# Side-chain changes in a minibinder against a bacterial glutamine amidotransferase

The starting design was a 71-residue minibinder, modelled with its third helix lying against a bacterial glutamine amidotransferase. All structures and outcomes described here were computed, and none was measured.

Target sequence: MPSILIIVHQESSDPGRIGEQLRARGYHLDIRRPCLGQELPSDMSGHDGCVVFGGPMSANDDHLEFIRKEIDFIPKAVASGKPYLGVCLGAQLLARAGGAVVAPHAEGWHEIGYYAVKPTPKGRDLFPDPLHIFQWHGEGFDLPRGAVRLASTGWFPNQAMRIGSNAYGVQFHPEVTETVMRRWSQYAGHRLVLPGAQARDQMRASCAKYDAGVASWLSGFLDRWLNRTSAAQQDGGEEAVRAVAAG

Starting binder: SDFDAEKQFSLDEVYEMIKNLPEASRAKVLELLPKAAGGADSITFRKLIIIAYRVPTRSRQTVLKKAGINQ

The two are predicted to dock like this:
Amino acid sequence: MPSILIIVHQESSDPGRIGEQLRARGYHLDIRRPCLGQELPSDMSGHDGCVVFGGPMSANDDHLEFIRKEIDFIPKAVASGKPYLGVCLGAQLLARAGGAVVAPHAEGWHEIGYYAVKPTPKGRDLFPDPLHIFQWHGEGFDLPRGAVRLASTGWFPNQAMRIGSNAYGVQFHPEVTETVMRRWSQYAGHRLVLPGAQARDQMRASCAKYDAGVASWLSGFLDRWLNRTSAAQQDGGEEAVRAVAAG
Amino acid sequence: SDFDAEKQFSLDEVYEMIKNLPEASRAKVLELLPKAAGGADSITFRKLIIIAYRVPTRSRQTVLKKAGINQ
Repeated sequence: MPSILIIVHQESSDPGRIGEQLRARGYHLDIRRPCLGQELPSDMSGHDGCVVFGGPMSANDDHLEFIRKEIDFIPKAVASGKPYLGVCLGAQLLARAGGAVVAPHAEGWHEIGYYAVKPTPKGRDLFPDPLHIFQWHGEGFDLPRGAVRLASTGWFPNQAMRIGSNAYGVQFHPEVTETVMRRWSQYAGHRLVLPGAQARDQMRASCAKYDAGVASWLSGFLDRWLNRTSAAQQDGGEEAVRAVAAG
Repeated sequence: SDFDAEKQFSLDEVYEMIKNLPEASRAKVLELLPKAAGGADSITFRKLIIIAYRVPTRSRQTVLKKAGINQ
């Protein structure tokens, strides 16, 4: 049975829609919580891919041992040539592992709620139309050397990146369902006063309008991400991935 | 709507919230506080939260807890 290594950053965390769609494709999910002391594997030999999810930490929280361990592990996962996806914090950790800066928005803006993520020219195959999708962050990432920017918003220019052929980082949250969106806005409701945050009723209306499109987008992304070897794009991409991961 | 964005915190309350933070975090709060207060002797909950999200996570959690946010 093929397996995906899943890294989450809270006891209550769950892979959400990404986990559901991976299981529907026959993957076993090996879910690990390094934040609670669970060990990371030494390499990717036991897994067919990796997803690193978000969390309440900053990618710059180097005083946390598990953050350092994840930053040290990610280059190994990328160098394996197996599918890698970082989501929110996971994308920021990928950027840091590649030597790029993660920082707050200069004016303190937070993307909290549904934002239109727009493709770059190189992102058009993945994002044929702007994707209205849930955001919950105040830090953004710069691109590591050799990374390709695939999408942006007006406040955070790096919303999706590819390293090589099959390592991706996305700032937004395709895994978040309506239930999770409601829970986050309730549990962390103080964040709704931040600049860039949407009101709860605005988020609920946007979810009703756009969530089915997010689910459909994710399904297409996973097909591409997990089956990229069926396209003729493999050799040069692996070499570039190894060069970036070695840096 | 669990939080009143216009609830006031005195500058003395803010100084108490930050007194034991690392120097860099205290300095960042003290840098932002005069503009947030605009000459008043208090700031709103909204402005306090904005300032809290300009410091590292550990310092932020201390401020949020002292502001009555249990997480």

The interface centred on the target's helical H190 and V193 and the loop just beyond. From helix 3, the binder presented F45, R46, I49, I50 and Y53 to this patch, with Y53 hydrogen-bonded to H190 and R46 to the backbone of V193. Binder residues F3, L64, I69 and Q71 also gathered around H190, while R58 reached the target's H63. Every mutation below was made in the binder, on the best design so far.

## F45Y

F45, in helix 3, packed against the target's H190 and V193. According to the prediction, the F45Y variant bound about as well as the starting design, and it was not kept. The tyrosine made no lasting contact, while the binder's F3 shifted from target G189 to V193. Ring packing at position 45 therefore seemed dispensable.

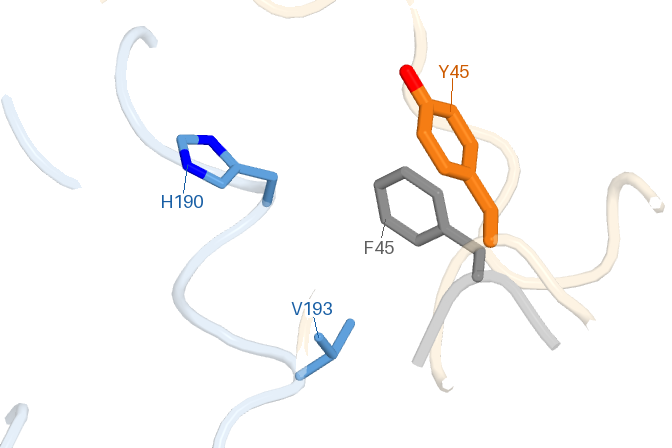
F45Y beside target H190 and V193, with the old side chain gray, the new one orange and the target's residues blue. In every panel, a dashed line is a polar contact in that particular model; a bond that most other predictions lack is treated as absent in the text.

## P34A and K35E

Both residues sat in helix 2, clear of the target. Where P34A and K35E were made, predicted affinity fell sharply, and the binder had no reliable placement. The contacts do not explain this, although the charge reversal or an altered helix could have acted indirectly.

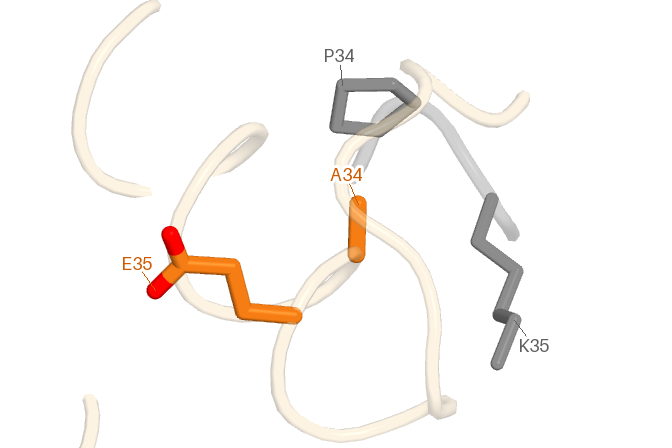
P34A and K35E, with no target residue near enough to draw.

## I49W

I49 lay in helix 3, against the target's H190, V193 and L194. When I49W was introduced, predicted binding was greatly weakened, and no convincing complex emerged. The indole was probably too bulky for a space that isoleucine had fitted.

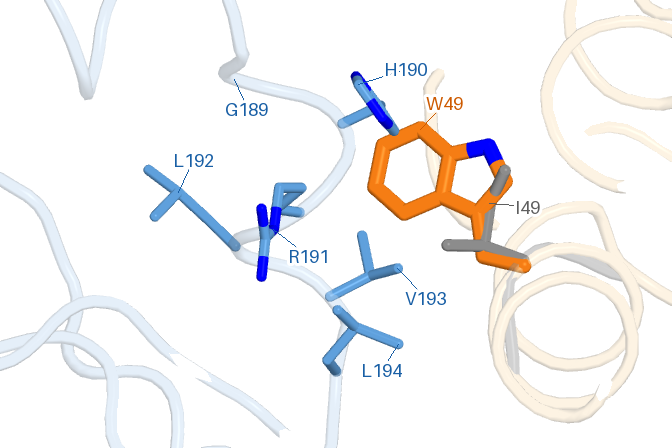
I49W and the target stretch from G189 to L194.

## S1E, F3P, I49A and R58E

S1 grazed the target's R200, F3 rested on G189 and H190, and R58 hydrogen-bonded to H63. With S1E, F3P, I49A and R58E, the binder was predicted to hold the target far less firmly. Its position became uncertain. Removing both the F3 ring and most of the I49 side chain plausibly stripped packing from H190, though no single mutation can be blamed.

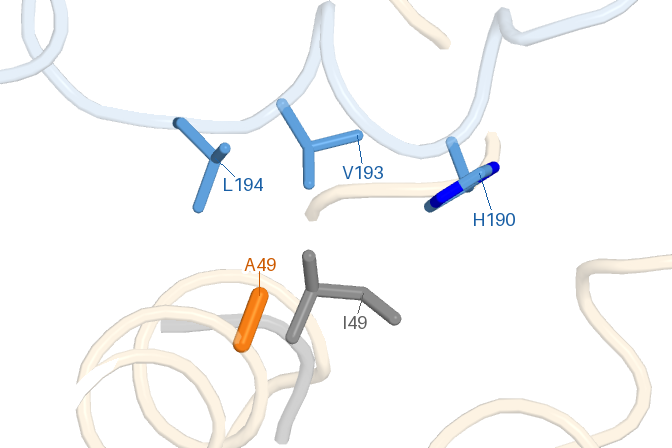
I49A with target H190, V193 and L194.

## F3M and I49V

These mutations kept two of H190's partners hydrophobic, exchanging a ring for a flexible chain and shortening isoleucine by one carbon. The binder bearing F3M and I49V was expected to engage the target less tightly than the starting design. It found no dependable pose, suggesting that shape mattered as well as hydrophobicity at one or both positions.

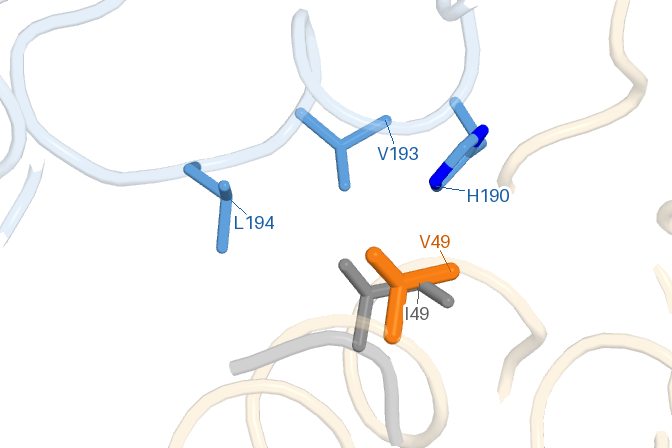
I49V with target H190, V193 and L194.

## F3Q and Y53W

F3 covered the target's G189 and H190, while Y53 lay among H110, H190, R191 and L194 and hydrogen-bonded to H190. Honestly, the F3Q/Y53W mutant looked like a long step backward in the prediction, with no well-defined binding mode. Tryptophan lacks tyrosine's hydroxyl and needs more room, and glutamine offers no aromatic face. Either could have been responsible.

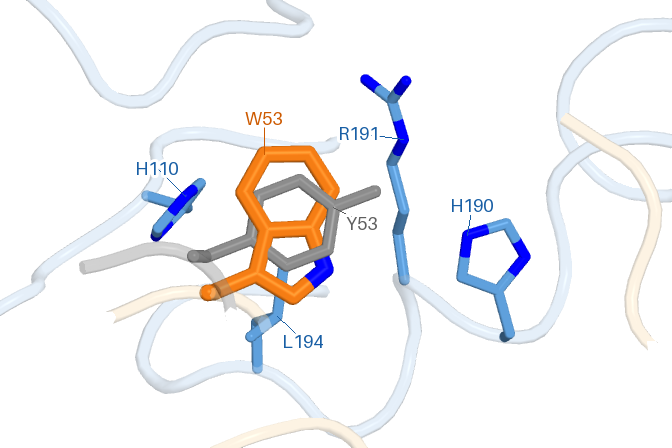
Y53W among target H110, H190, R191 and L194.

## D2E, F45K, I49T and Y53W

D2 only brushed the target's Q186 and R200, whereas F45, I49 and Y53 all met H190 from helix 3. The variant carrying D2E, F45K, I49T and Y53W was predicted to bind far worse than the starting design, and it could not be placed with confidence. Lysine and threonine made a hydrophobic face more polar, which may have compounded the loss of the tyrosine.

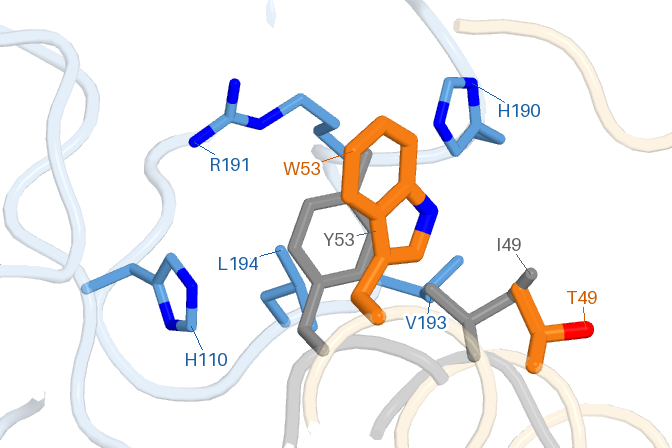
Y53W and I49T with target H110, H190, R191, V193 and L194.

## E31K and D41K

E31, in helix 2, and D41, in a loop, had no persistent contact with the target. Where E31K and D41K were made, computed affinity climbed, and the pair was carried forward. Neither lysine engaged the target directly. Replacing two acids with two bases may have improved long-range electrostatics or the binder's own fold, but the contacts gave no explanation.

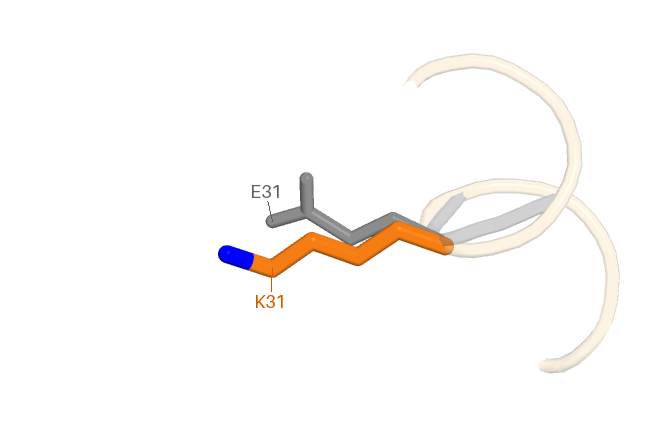
E31K, with no target residue close enough to show.

## P34A, F45L, R58I and R60G

In the best design so far, F45 still lay on the target's H190 and V193, and R60, in helix 4, hydrogen-bonded to the backbone of P56. P34 and, by now, R58 made no steady contact. When P34A, F45L, R58I and R60G were introduced, predicted binding improved, and all four were kept.

A34, L45 and G60 stood clear of the target, and I58 just grazed H63. Elsewhere, the binder's F3 gained packing on V193, Y53 on L194 and R54 on G108, while R46 lost its hydrogen bond, A5 left V193 and I49 left L194. The interface seemed to have resettled, though this variant could not show which mutation helped.

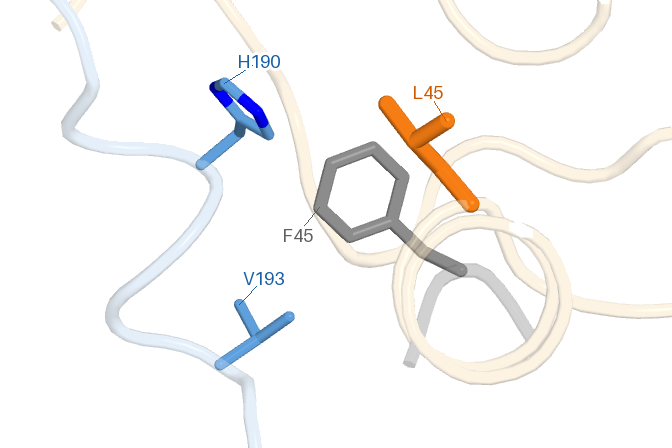
F45L beside target H190 and V193.

## A5L and Y53R

A5, in the N-terminal loop, barely reached the target's V193, and Y53 retained its hydrogen bond to H190 and its packing on R191 and L194. With A5L and Y53R, the modelled binder held the target much less firmly and lacked a credible pose. Arginine would replace a rigid ring with a flexible positive side chain next to the target's R191, a likely mismatch, although L5 may have contributed.

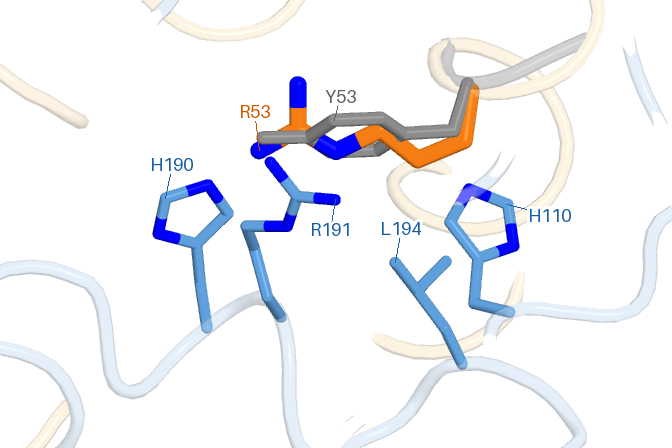
Y53R with target H110, H190, R191 and L194.

## I49R, I50Y, R54Y and I69Y

I49 and I69 both packed on the target's H190, I50 skimmed V193 through P195, and R54 lay against G108. The binder bearing I49R, I50Y, R54Y and I69Y was predicted to engage the target far less tightly than the best design so far. No reliable arrangement was found. A charge at the hydrophobic position 49 and three added rings could each have disrupted the fit.

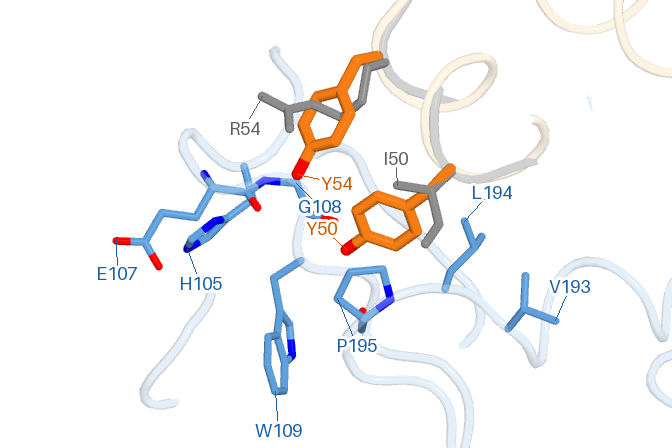
R54Y and I50Y near target H105, E107 to W109 and V193 to P195.

## A34P

This mutation returned the original proline to helix 2, where A34 touched nothing on the target. In the prediction, the A34P mutant looked like a wash, so alanine stayed. Proline also remained clear of the target, though the binder's I50 picked up packing on P195. Position 34 thus probably contributed little to the earlier four-mutation gain, and K35E became the likelier culprit in the P34A/K35E loss.

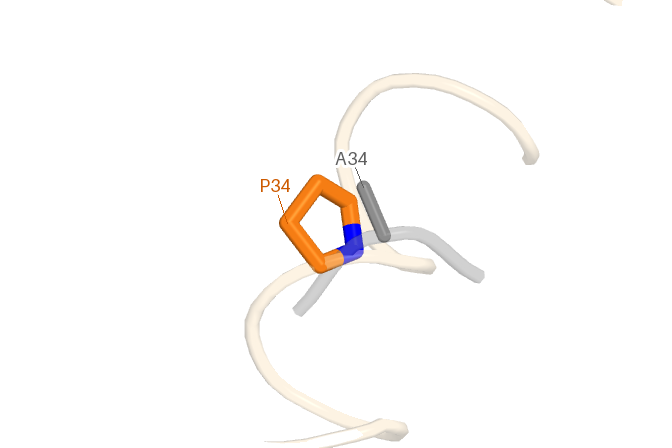
A34P, with no target residue within drawing range.

## I50L, Y53H, I58V and I69A

I50 and I58 made glancing contacts, with the target's V193 to P195 and H63 respectively, while Y53 and I69 pressed on H190. According to the prediction, the variant with I50L, Y53H, I58V and I69A bound far worse than the best design so far. Its placement was unresolved. Histidine is shorter than tyrosine and alanine much smaller than isoleucine, so H190 may have lost cover from both.

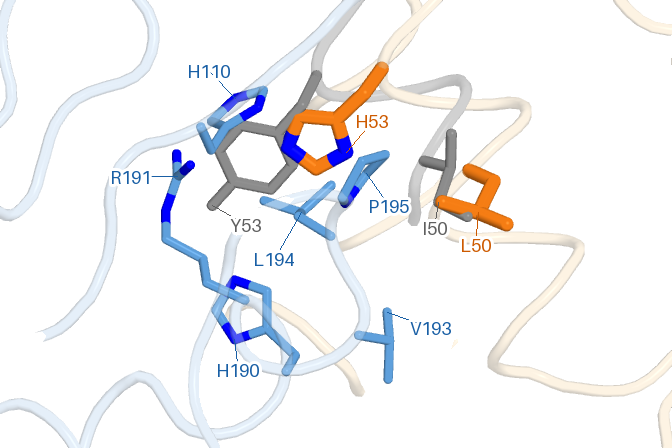
Y53H and I50L with target H110, H190, R191 and V193 to P195.

## I50Y and R54A

On helix 3, I50 lightly touched the target's V193, L194 and P195, and R54 packed on G108. Where I50Y and R54A were made, predicted affinity dropped steeply. Yet Y50 packed on all three of its neighbours and hydrogen-bonded to the V193 backbone, while A54 lost G108. Either the arginine was worth more than those new contacts, or accommodating the tyrosine carried a cost.

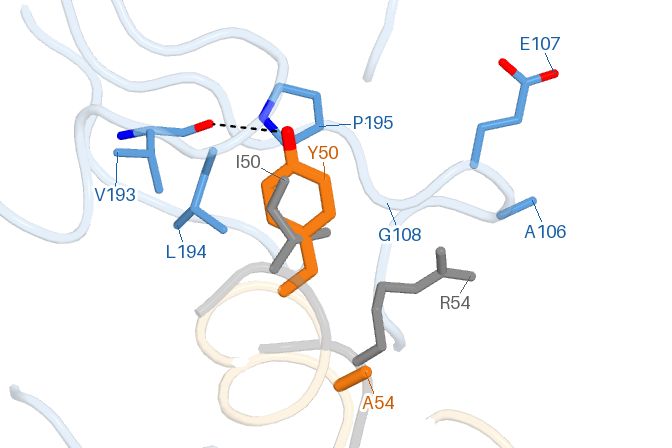
I50Y and R54A with target A106 to G108 and V193 to P195.

## G60R

G60 sat in helix 4 without contacting the target. When G60R restored the original arginine, predicted binding improved, and this became the best design so far. R60 did not recover its hydrogen bond to target P56 or make any other steady contact. Arginine favors a helix more than glycine does and adds positive charge, and either might account for the gain. R60G had probably been a liability in its group, leaving F45L and R58I as the likelier contributors.

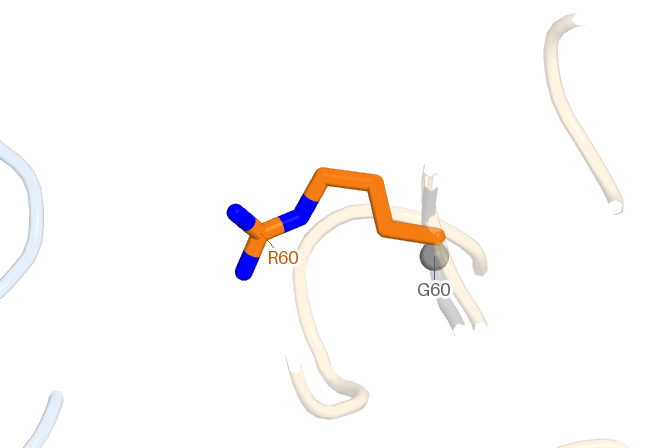
G60R, with no target residue near enough to appear.

## Y53S, T57H, L64Y and Q71W

Y53, L64 and Q71 all packed on the target's H190, and T57 brushed P56, S58 and D61. With Y53S, T57H, L64Y and Q71W, the binder was computed to hold the target far less firmly. H57 hydrogen-bonded to the P56 backbone and packed on M57, and W71 moved to Y187 and A188. However, S53 only grazed H110 and L194, and Y64 scarcely reached H190. The peripheral gains apparently could not make up for uncovering H190.

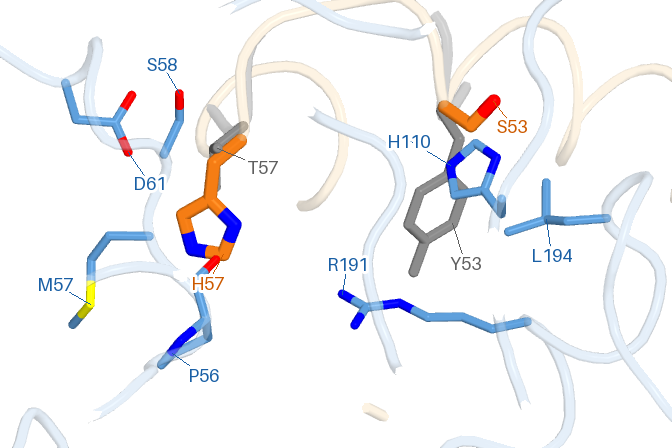
Y53S and T57H with target P56 to S58, D61, H110, R191 and L194.

## F3I

F3, in the N-terminal loop, now spanned the target's H190 and V193. The binder bearing F3I was predicted to engage the target less tightly than the best design so far. I3 kept H190 but lost V193, and a new salt bridge from binder D2 to target R200 did not compensate. The broad phenyl ring probably covered this surface better than a branched aliphatic chain.

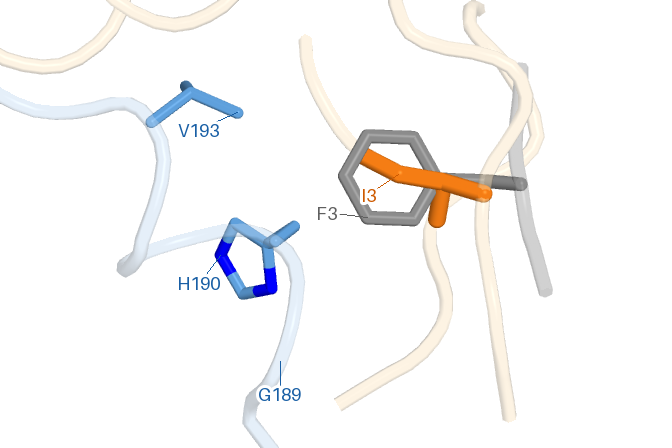
F3I beside target G189, H190 and V193.

## V29F, T44N, R54K and N70D

Of these four residues, only R54 contacted the target, at G108. The V29F/T44N/R54K/N70D mutant looked like a step backward in the prediction and was not kept. None of the new side chains made a lasting contact. Lysine preserved the charge but lost G108, hinting that arginine's reach or flat guanidinium mattered, though the other mutations could have disturbed the fold.

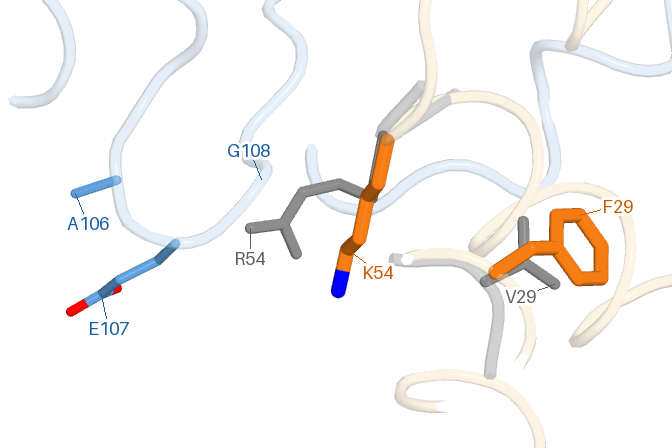
R54K and V29F, with target A106, E107 and G108.

## The final design and what this target favors

The best design overall was the G60R variant, which differed from the start by E31K, P34A, D41K, F45L and R58I. It was predicted to bind far better than the starting design, with a confidently modelled interface.

Final binder: SDFDAEKQFSLDEVYEMIKNLPEASRAKVLKLLAKAAGGAKSITLRKLIIIAYRVPTISRQTVLKKAGINQ

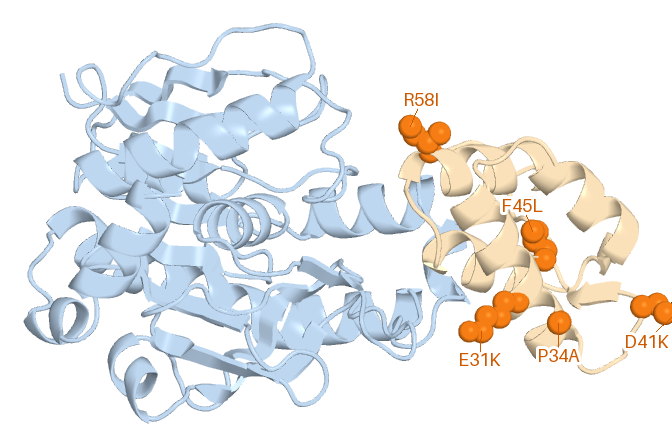
The final complex, with the target pale blue, the binder pale orange and the side chains that differ from the start as orange spheres.

The predictions favored a close-fitting, largely hydrophobic collar around the target's H190 and V193. The clearest preferences were for an aromatic F3 and a medium-sized, branched I49, since single mutations at each weakened predicted binding. Y53 supplied both a ring and a hydrogen bond to H190, and every variant replacing it fared far worse, though always with other mutations present. L64, I69 and Q71 completed the collar, with R46 on target V193, R54 on G108 and I58 on H63.

Outside that core, the predictions favored lysines at 31 and 41, tested as a pair, and arginine over glycine at 60. Position 45 needed no ring, and position 34 accepted alanine or proline. They argued against extra bulk at 49 and, less directly, against smaller or polar residues there, replacing R54, or trading cover on H190 for contacts at the rim.